Tuning a nanobody against a LytTR-type domain

The target is an HTH LytTR-type domain-containing protein from Runella sp., possibly just one domain of it: MIALTQPNLPAFTQLSLLGGHVRIDFCDIVFIEGQGNYTKFHTREGQRILTSKSLSFYRETLPAEFLRVHKSYFVNSLFIKALDKEVVLLTNEVSIPVSRRRRREIKLQTSLQKI

The starting binder is a 125-residue nanobody: QVQLQESGGGLVQAGGSLRLSCAASGRTNKIFAMGWFRKAPGKEREFVAAIRLLVGETYYADSVKGRFAFSRDNAKNTVYLQMNSLKPEDTAVYYCVARGGPEGSLRREDKYDYWGQGTQVTVSS

Here is the predicted structure of the unmutated complex.
Amino acid sequence: MIALTQPNLPAFTQLSLLGGHVRIDFCDIVFIEGQGNYTKFHTREGQRILTSKSLSFYRETLPAEFLRVHKSYFVNSLFIKALDKEVVLLTNEVSIPVSRRRRREIKLQTSLQKI
Amino acid sequence: QVQLQESGGGLVQAGGSLRLSCAASGRTNKIFAMGWFRKAPGKEREFVAAIRLLVGETYYADSVKGRFAFSRDNAKNTVYLQMNSLKPEDTAVYYCVARGGPEGSLRREDKYDYWGQGTQVTVSS
Repeated sequence: MIALTQPNLPAFTQLSLLGGHVRIDFCDIVFIEGQGNYTKFHTREGQRILTSKSLSFYRETLPAEFLRVHKSYFVNSLFIKALDKEVVLLTNEVSIPVSRRRRREIKLQTSLQKI
Repeated sequence: QVQLQESGGGLVQAGGSLRLSCAASGRTNKIFAMGWFRKAPGKEREFVAAIRLLVGETYYADSVKGRFAFSRDNAKNTVYLQMNSLKPEDTAVYYCVARGGPEGSLRREDKYDYWGQGTQVTVSS
């Protein structure tokens, strides 16, 4: 990955964080966790990036591959290993809870993305 | 909320090549897929190619497979359609398209929310 220190507008497939000084490819984000008024990004290589924006702020920024599985979690569907009624198992072996309200939508969206 | 600008059309002899460009602006992080449709005189508009932006997966109409290829420059929010071995039947107005939602086939024109103004490609024999 290149040029993480360049203060540029984000590319198609990148998220710009921390005032534009950190750019991360969406393909490198495994899941995103809300913690009160801040948000933690968990990357494929094990990095954890904390921002001072709430999880809801990122809903308008994230592409459709990111699924809101729980009030506190977005999951990148590219990293879903298995889907259960209560959890999403990710390829990095992390399990993320799935709220009842969102189960049907998640099954629909993961099915549609296979087409 | 998304604007698309095509370029790269023109006149070319059969067997030649052109590269179409489509630059996207606005809320480009929300784009799920981009693609191209074309409209030839006397014919219905038809699917040419599409790309899922996040994963880079590409789809082509059978009539262009092996001759047309997608590429992209993510830093410039631009996709390209390299058109090789052009034939007179490729003559059309080419429209860049984009969609925010994943639902339905990428080949369905009614699923694309954003359309460019089109660029003319003319292939002479």

The site centers on the target's Phe12, a loop residue approached by the binder's CDR1, CDR2 and framework. CDR1 and CDR2 also reach the target's helical Phe26 and its stretch from Arg59 to Glu65. CDR2 touches target Leu78, while CDR3 lies against target Ala64, Leu112 and Gln113. Residues are numbered sequentially along each chain, not by an antibody scheme.

Every structure and binding effect here is computed, not measured. Each step makes one or more swaps in the template, the best design so far, and is compared with it.

1. Could swapping proline 102 to leucine and glycine 104 to serine weaken the interaction with the target? Prediction: unlikely; it should strengthen it. In CDR3, Leu102 keeps proline's contacts with target Ala64 and Gln113. Ser104 hydrogen-bonds to the backbone of target Leu112, where glycine had no steady partner, although binder Glu103 loses its hold on that leucine. The new bond may help, but the swaps come together and share the credit. Both enter the template.

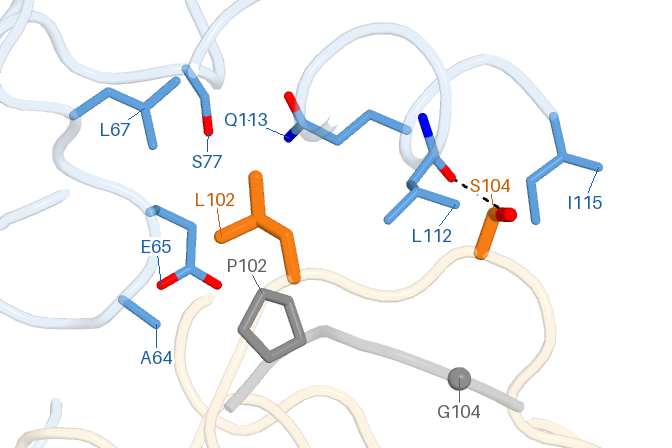
Proline 102 to leucine and glycine 104 to serine near target Ala64, Leu112 and Gln113, with old side chains gray, new ones orange and target residues blue. Here and below, any dashes link polar atoms that lie close in one sampled model; the text counts only contacts that most of the models share.

2. Is lysine 30 to glycine a neutral change as far as binding goes? Prediction: no, it is strongly detrimental. In CDR1, Lys30 hydrogen-bonds to the backbones of target Arg59 and Leu62 and rests against Glu60. With glycine, the model cannot place the binder reliably. A long, positively charged side chain suits backbone carbonyls at the end of a helix, so the swap probably removes an anchor.

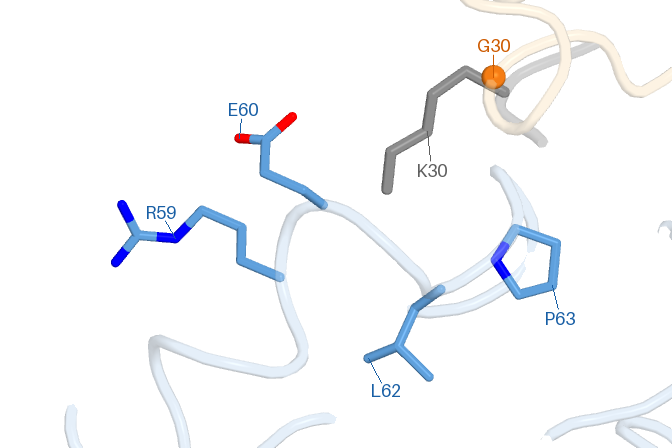
Lysine 30 to glycine, laid onto the template's pose, beside target Arg59, Glu60 and Leu62.

3. If the binder carried leucine 102 to histidine, would its binding get stronger? Prediction: no, it would weaken sharply. Leucine sits against target Ala64 and Gln113, whereas the histidine variant has no dependable binding mode. A flat, polar ring may be a poor substitute for a branched hydrocarbon here.

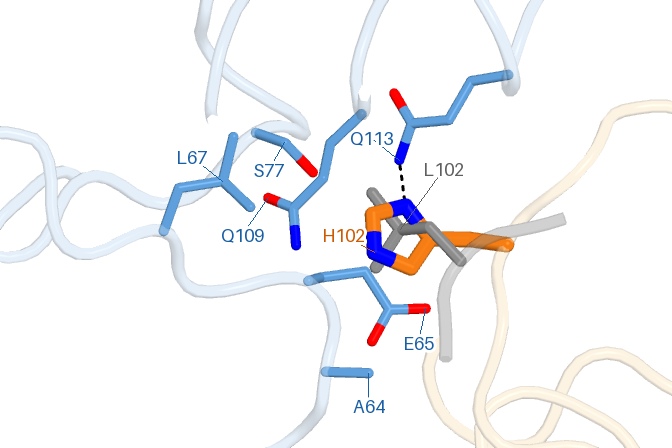
Leucine 102 to histidine near target Ala64, Gln109 and Gln113.

4. Is the combination of leucine 54 to glycine, leucine 102 to phenylalanine and serine 104 to asparagine likely to strengthen binding? Prediction: no, it probably weakens it greatly. In the template, CDR2's Leu54 touches target Thr13, Phe26, Cys27 and Glu65, and the two CDR3 residues hold Ala64, Leu112 and Gln113. The variant's placement is uncertain. Stripping away the well-connected Leu54 side chain looks costly, but any of the three could be responsible.

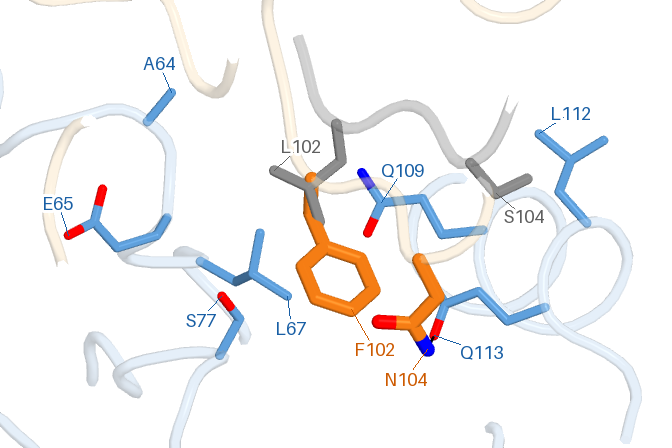
Leucine 102 to phenylalanine and serine 104 to asparagine near target Ala64, Leu112 and Gln113.

5. So if I swap leucine 102 to tryptophan, does binding go down? Prediction: yes, it drops steeply. Leucine's fit against target Ala64 and Gln113 gives way to a complex the model cannot settle. Proline and leucine both fit here, while every aromatic ring so far accompanies a large loss, suggesting that shape and size matter as well as hydrophobicity.

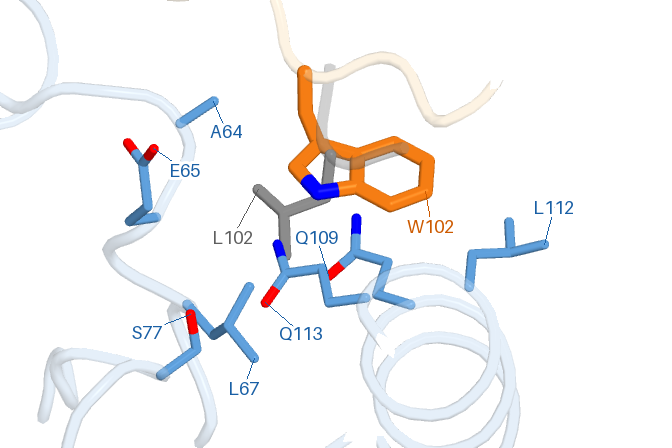
Leucine 102 to tryptophan near target Ala64, Leu112 and Gln113.

6. Does methionine 34 to isoleucine leave binding unchanged? Prediction: no, binding goes up a great deal. This CDR1 methionine has no steady target contact in the current template, but isoleucine meets target Phe12. The binder shifts, bringing its framework Arg72 and Asn74 against target Pro10 and Ala11, and its Ser104 against Leu112. The stiffer, branched side chain may help seat the whole binding face. Ile34 joins the template.

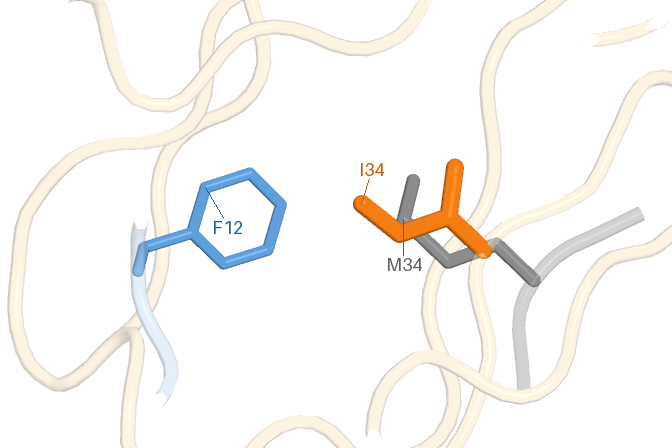
Methionine 34 to isoleucine beside target Phe12.

7. Could valine 55 to glycine, together with serine 104 to tyrosine, weaken the interaction? Prediction: yes, it likely weakens it severely. CDR2's Val55 leans on target Leu78, while Ser104 touches target Leu112 and shares a backbone-to-backbone hydrogen bond with it. No convincing arrangement emerges for the variant. One swap removes a hydrophobic contact and the other adds bulk, and this step cannot separate their effects.

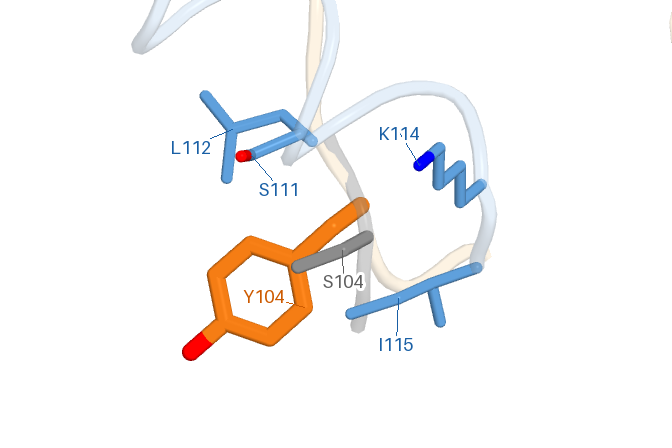
Serine 104 to tyrosine near target Ser111, Leu112 and Lys114.

8. Is serine 104 to glycine neutral for binding? Prediction: no, it is very detrimental. Restoring the original glycine loses the backbone hydrogen bond and leaves only a glancing contact with target Leu112. The salt bridge from binder Arg52 to target Glu65 also goes, as does binder Arg72's contact with Pro10. Glycine can make backbone bonds too, so serine may work partly by steadying the loop. This isolates the value of Ser104 in the current template.

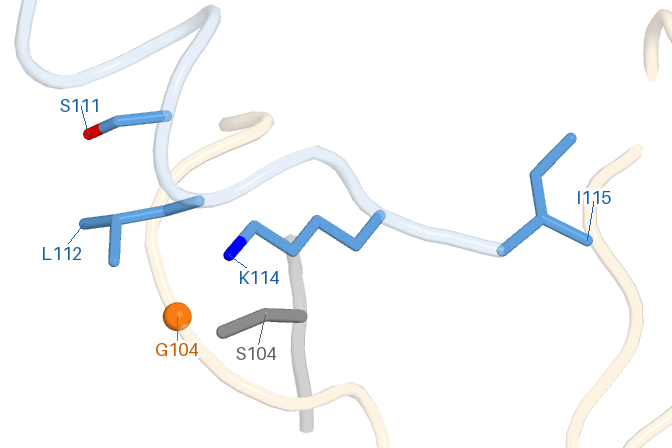
Serine 104 to glycine near target Leu112 and Lys114.

9. If the binder carried lysine 111 to arginine, would it bind more tightly? Prediction: no, binding would weaken instead. Neither side chain at this CDR3 position makes steady contact with the target. Elsewhere, binder Asn77 gains a hydrogen bond to target Pro10's backbone, while binder Arg72 and Asn74 let go of Pro10 and Ala11. The effect seems indirect, and the contacts do not clearly explain it.

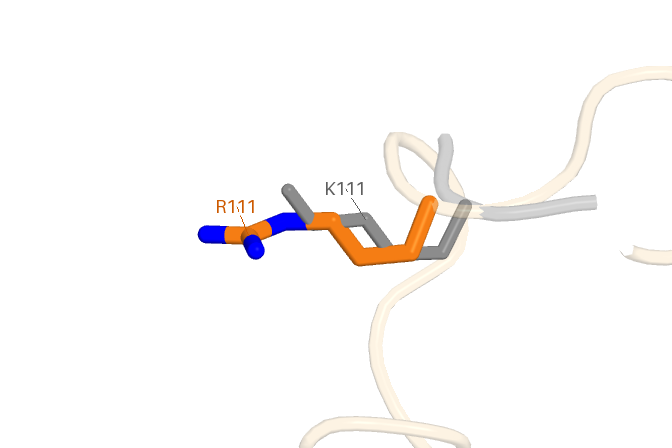
Lysine 111 to arginine, with no target residue close enough to draw.

10. Are threonine 28 to valine, isoleucine 51 to arginine and valine 55 to arginine likely to strengthen binding? Prediction: yes, likely. In CDR1, Thr28 touches only target Phe12, whereas the nonpolar Val28 also reaches Pro10 and Ala11. In CDR2, Arg55 keeps the contact with target Leu78 and adds a hydrogen bond to its backbone. Position 51 has no steady target contact either way. Binder Ile31 now meets Phe12, though the salt bridge from binder Arg52 to Glu65 is lost. No single swap can claim the gain, and all three enter the template.

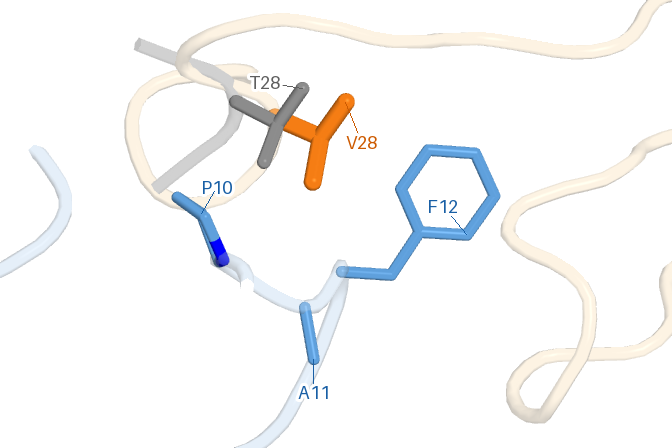
Threonine 28 to valine beside target Pro10, Ala11 and Phe12.

11. If I now swap arginine 55 to leucine, does binding go down? Prediction: yes, it drops. Leucine still touches target Leu78 but cannot reproduce arginine's hydrogen bond to its backbone. Binder Arg52 regains its salt bridge with target Glu65, evidently without making up the difference. Arginine probably suits this spot because it pairs a hydrocarbon stem with a hydrogen-bonding tip.

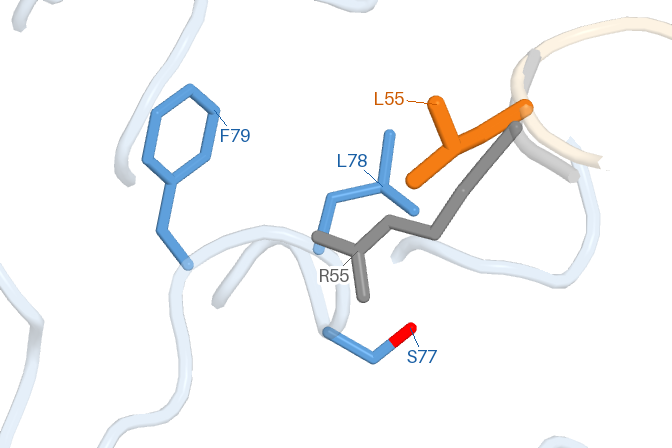
Arginine 55 to leucine near target Ser77, Leu78 and Phe79.

12. Do valine 28 to isoleucine and leucine 102 to asparagine leave binding unchanged? Prediction: no, binding goes far down. Ile28 keeps valine's contacts with target Pro10, Ala11 and Phe12. Leu102, by now nestled among target Ala64, Gln109, Leu112 and Gln113, becomes a polar residue with no steady partner. That makes Asn102 the likelier cause, although neither swap is tested alone.

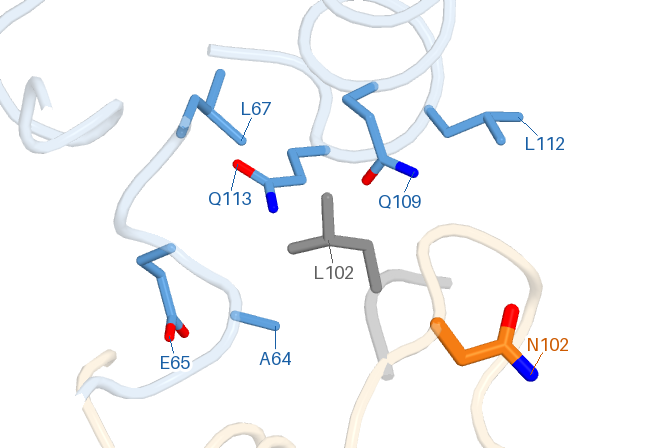
Leucine 102 to asparagine near target Ala64, Gln109, Leu112 and Gln113.

13. Could leucine 53 to valine weaken the interaction? Prediction: unlikely; it should stay similar. Both side chains at this CDR2 position rest against target Phe12, so a shorter hydrocarbon appears sufficient. With no clear gain, the template keeps leucine.

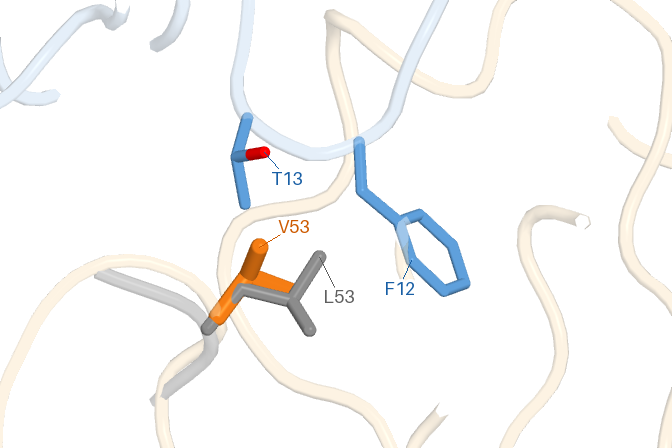
Leucine 53 to valine beside target Phe12 and Thr13.

14. Is the trio of valine 28 to leucine, isoleucine 31 to leucine and phenylalanine 32 to lysine a neutral change? Prediction: no, it is highly detrimental. In the template, Val28 and Ile31 both meet target Phe12, and Phe32 lies against target Glu65. The variant cannot be positioned with confidence. Lysine might seem a natural partner for glutamate, but losing the ring or reshaping the two aliphatic residues could outweigh any attraction.

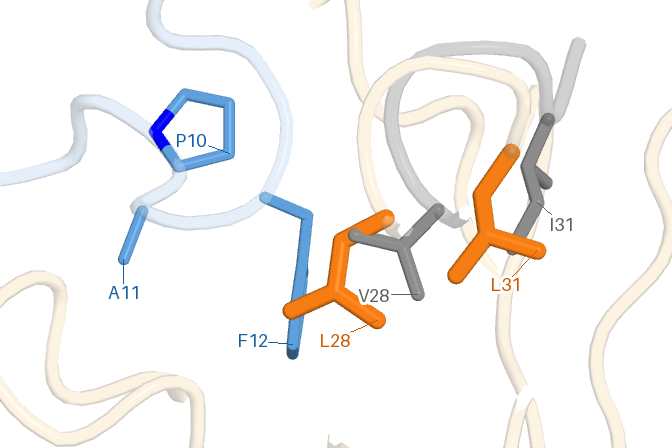
Valine 28 to leucine and isoleucine 31 to leucine near target Pro10, Ala11 and Phe12.

15. If the binder carried glycine 26 to histidine, phenylalanine 32 to tyrosine and isoleucine 34 to lysine, would binding get stronger? Prediction: no, it would weaken considerably. In this template's CDR1, Gly26 only grazes target Pro10, Phe32 contacts Glu65, and Ile34 just brushes Phe12. The model finds no trustworthy fit after the swaps. Position 34 usually points into a nanobody's core, where a charge would be disruptive, but that explanation is not tested separately.

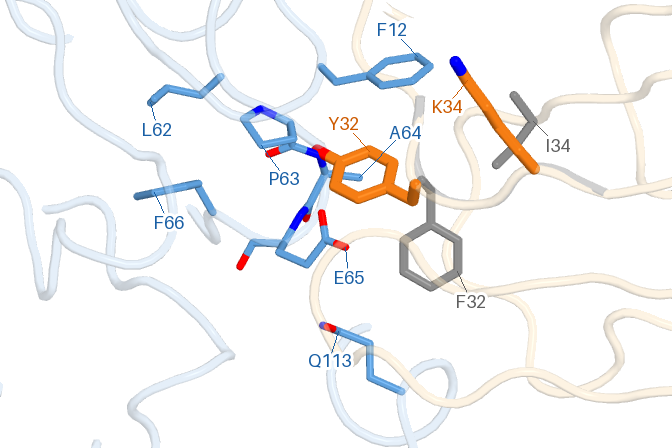
Phenylalanine 32 to tyrosine and isoleucine 34 to lysine, laid onto the template's pose, near target Phe12, Pro63 and Glu65.

16. Is leucine 53 to arginine likely to strengthen binding? Prediction: no, it probably weakens it substantially. Arginine still touches target Phe12 and even adds a hydrogen bond to its backbone. However, binder Ile31 loses Phe12 and binder Leu54 loses target Thr13. Since leucine and valine both work here, a long, charged side chain probably disturbs the hydrophobic cluster around the ring.

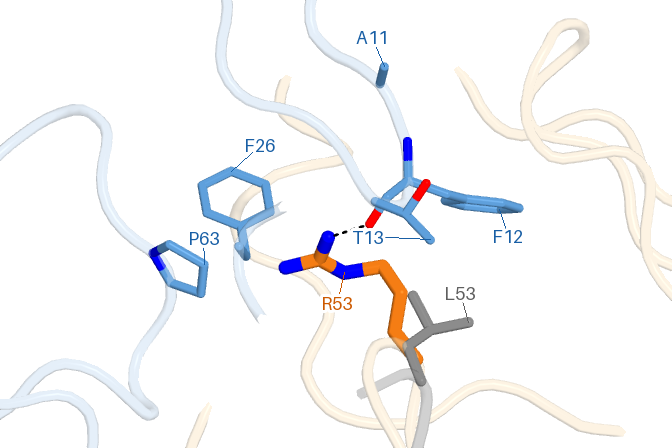
Leucine 53 to arginine near target Phe12, Thr13 and Phe26.

17. And if I swap serine 104 to tyrosine on its own, does binding go down? Prediction: yes, it drops. Tyrosine preserves the backbone hydrogen bond to target Leu112 and the contact with Lys114, but loses serine's close fit against Leu112. Together with the glycine result, this suggests that the position needs a side chain, but a small one.

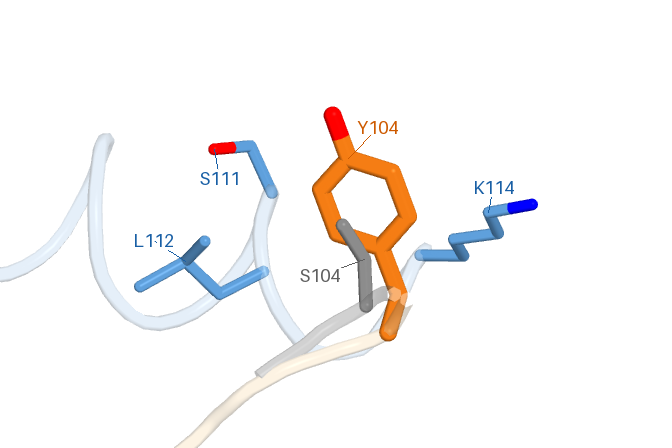
Serine 104 to tyrosine beside target Ser111, Leu112 and Lys114.

18. Do lysine 30 to leucine and serine 104 to phenylalanine leave binding unchanged? Prediction: no, binding falls a long way. Leucine cannot make lysine's side-chain hydrogen bonds to the backbones of target Arg59 and Leu62, and phenylalanine puts a ring where serine fits against Leu112 and Lys114. The variant has no reliable placement. Earlier single swaps show that both positions are sensitive, so either could contribute.

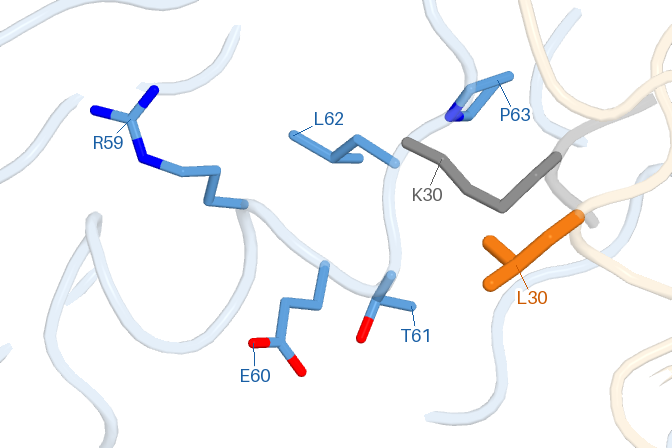
Lysine 30 to leucine near target Arg59, Glu60 and Leu62.

The best design overall is the template from step 10, carrying Val28, Ile34, Arg51, Arg55, Leu102 and Ser104. It is predicted to bind far better than the starting nanobody, with a confidently modelled interface. Its sequence is: QVQLQESGGGLVQAGGSLRLSCAASGRVNKIFAIGWFRKAPGKEREFVAARRLLRGETYYADSVKGRFAFSRDNAKNTVYLQMNSLKPEDTAVYYCVARGGLESSLRREDKYDYWGQGTQVTVSS

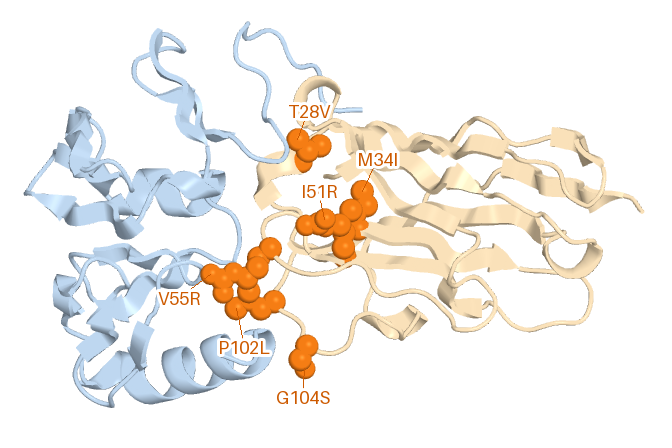
The whole final complex, with the target pale blue, the binder pale orange and side chains that differ from the start shown as orange spheres.

So what does this target want? The predictions favor a nonpolar surround for its Phe12, supplied by binder Ala24, Val28, Ile31, Val79 and either leucine or valine at 53. They also favor isoleucine at binder position 34, perhaps more for seating the interface than for direct contact. Binder Leu54 spans target Thr13, Phe26, Cys27, Pro63 and Glu65, and Phe32 also meets Glu65, though neither is tested alone.

Around that center, the predictions favor long, basic side chains that reach the target's backbone: binder Lys30 for Arg59 and Leu62, and binder Arg55 for Leu78. In CDR3, they favor a medium-sized aliphatic Leu102 between target Ala64 and the Gln109 to Gln113 helix, and a small Ser104 against target Leu112.

They argue against glycine at binder positions 30 or 104, aromatic rings at 102 or 104, and probably polar residues at 102. Arginine at 53 and leucine at 55 are also disfavored, as is arginine at 111, even though that position makes no steady contact with the target.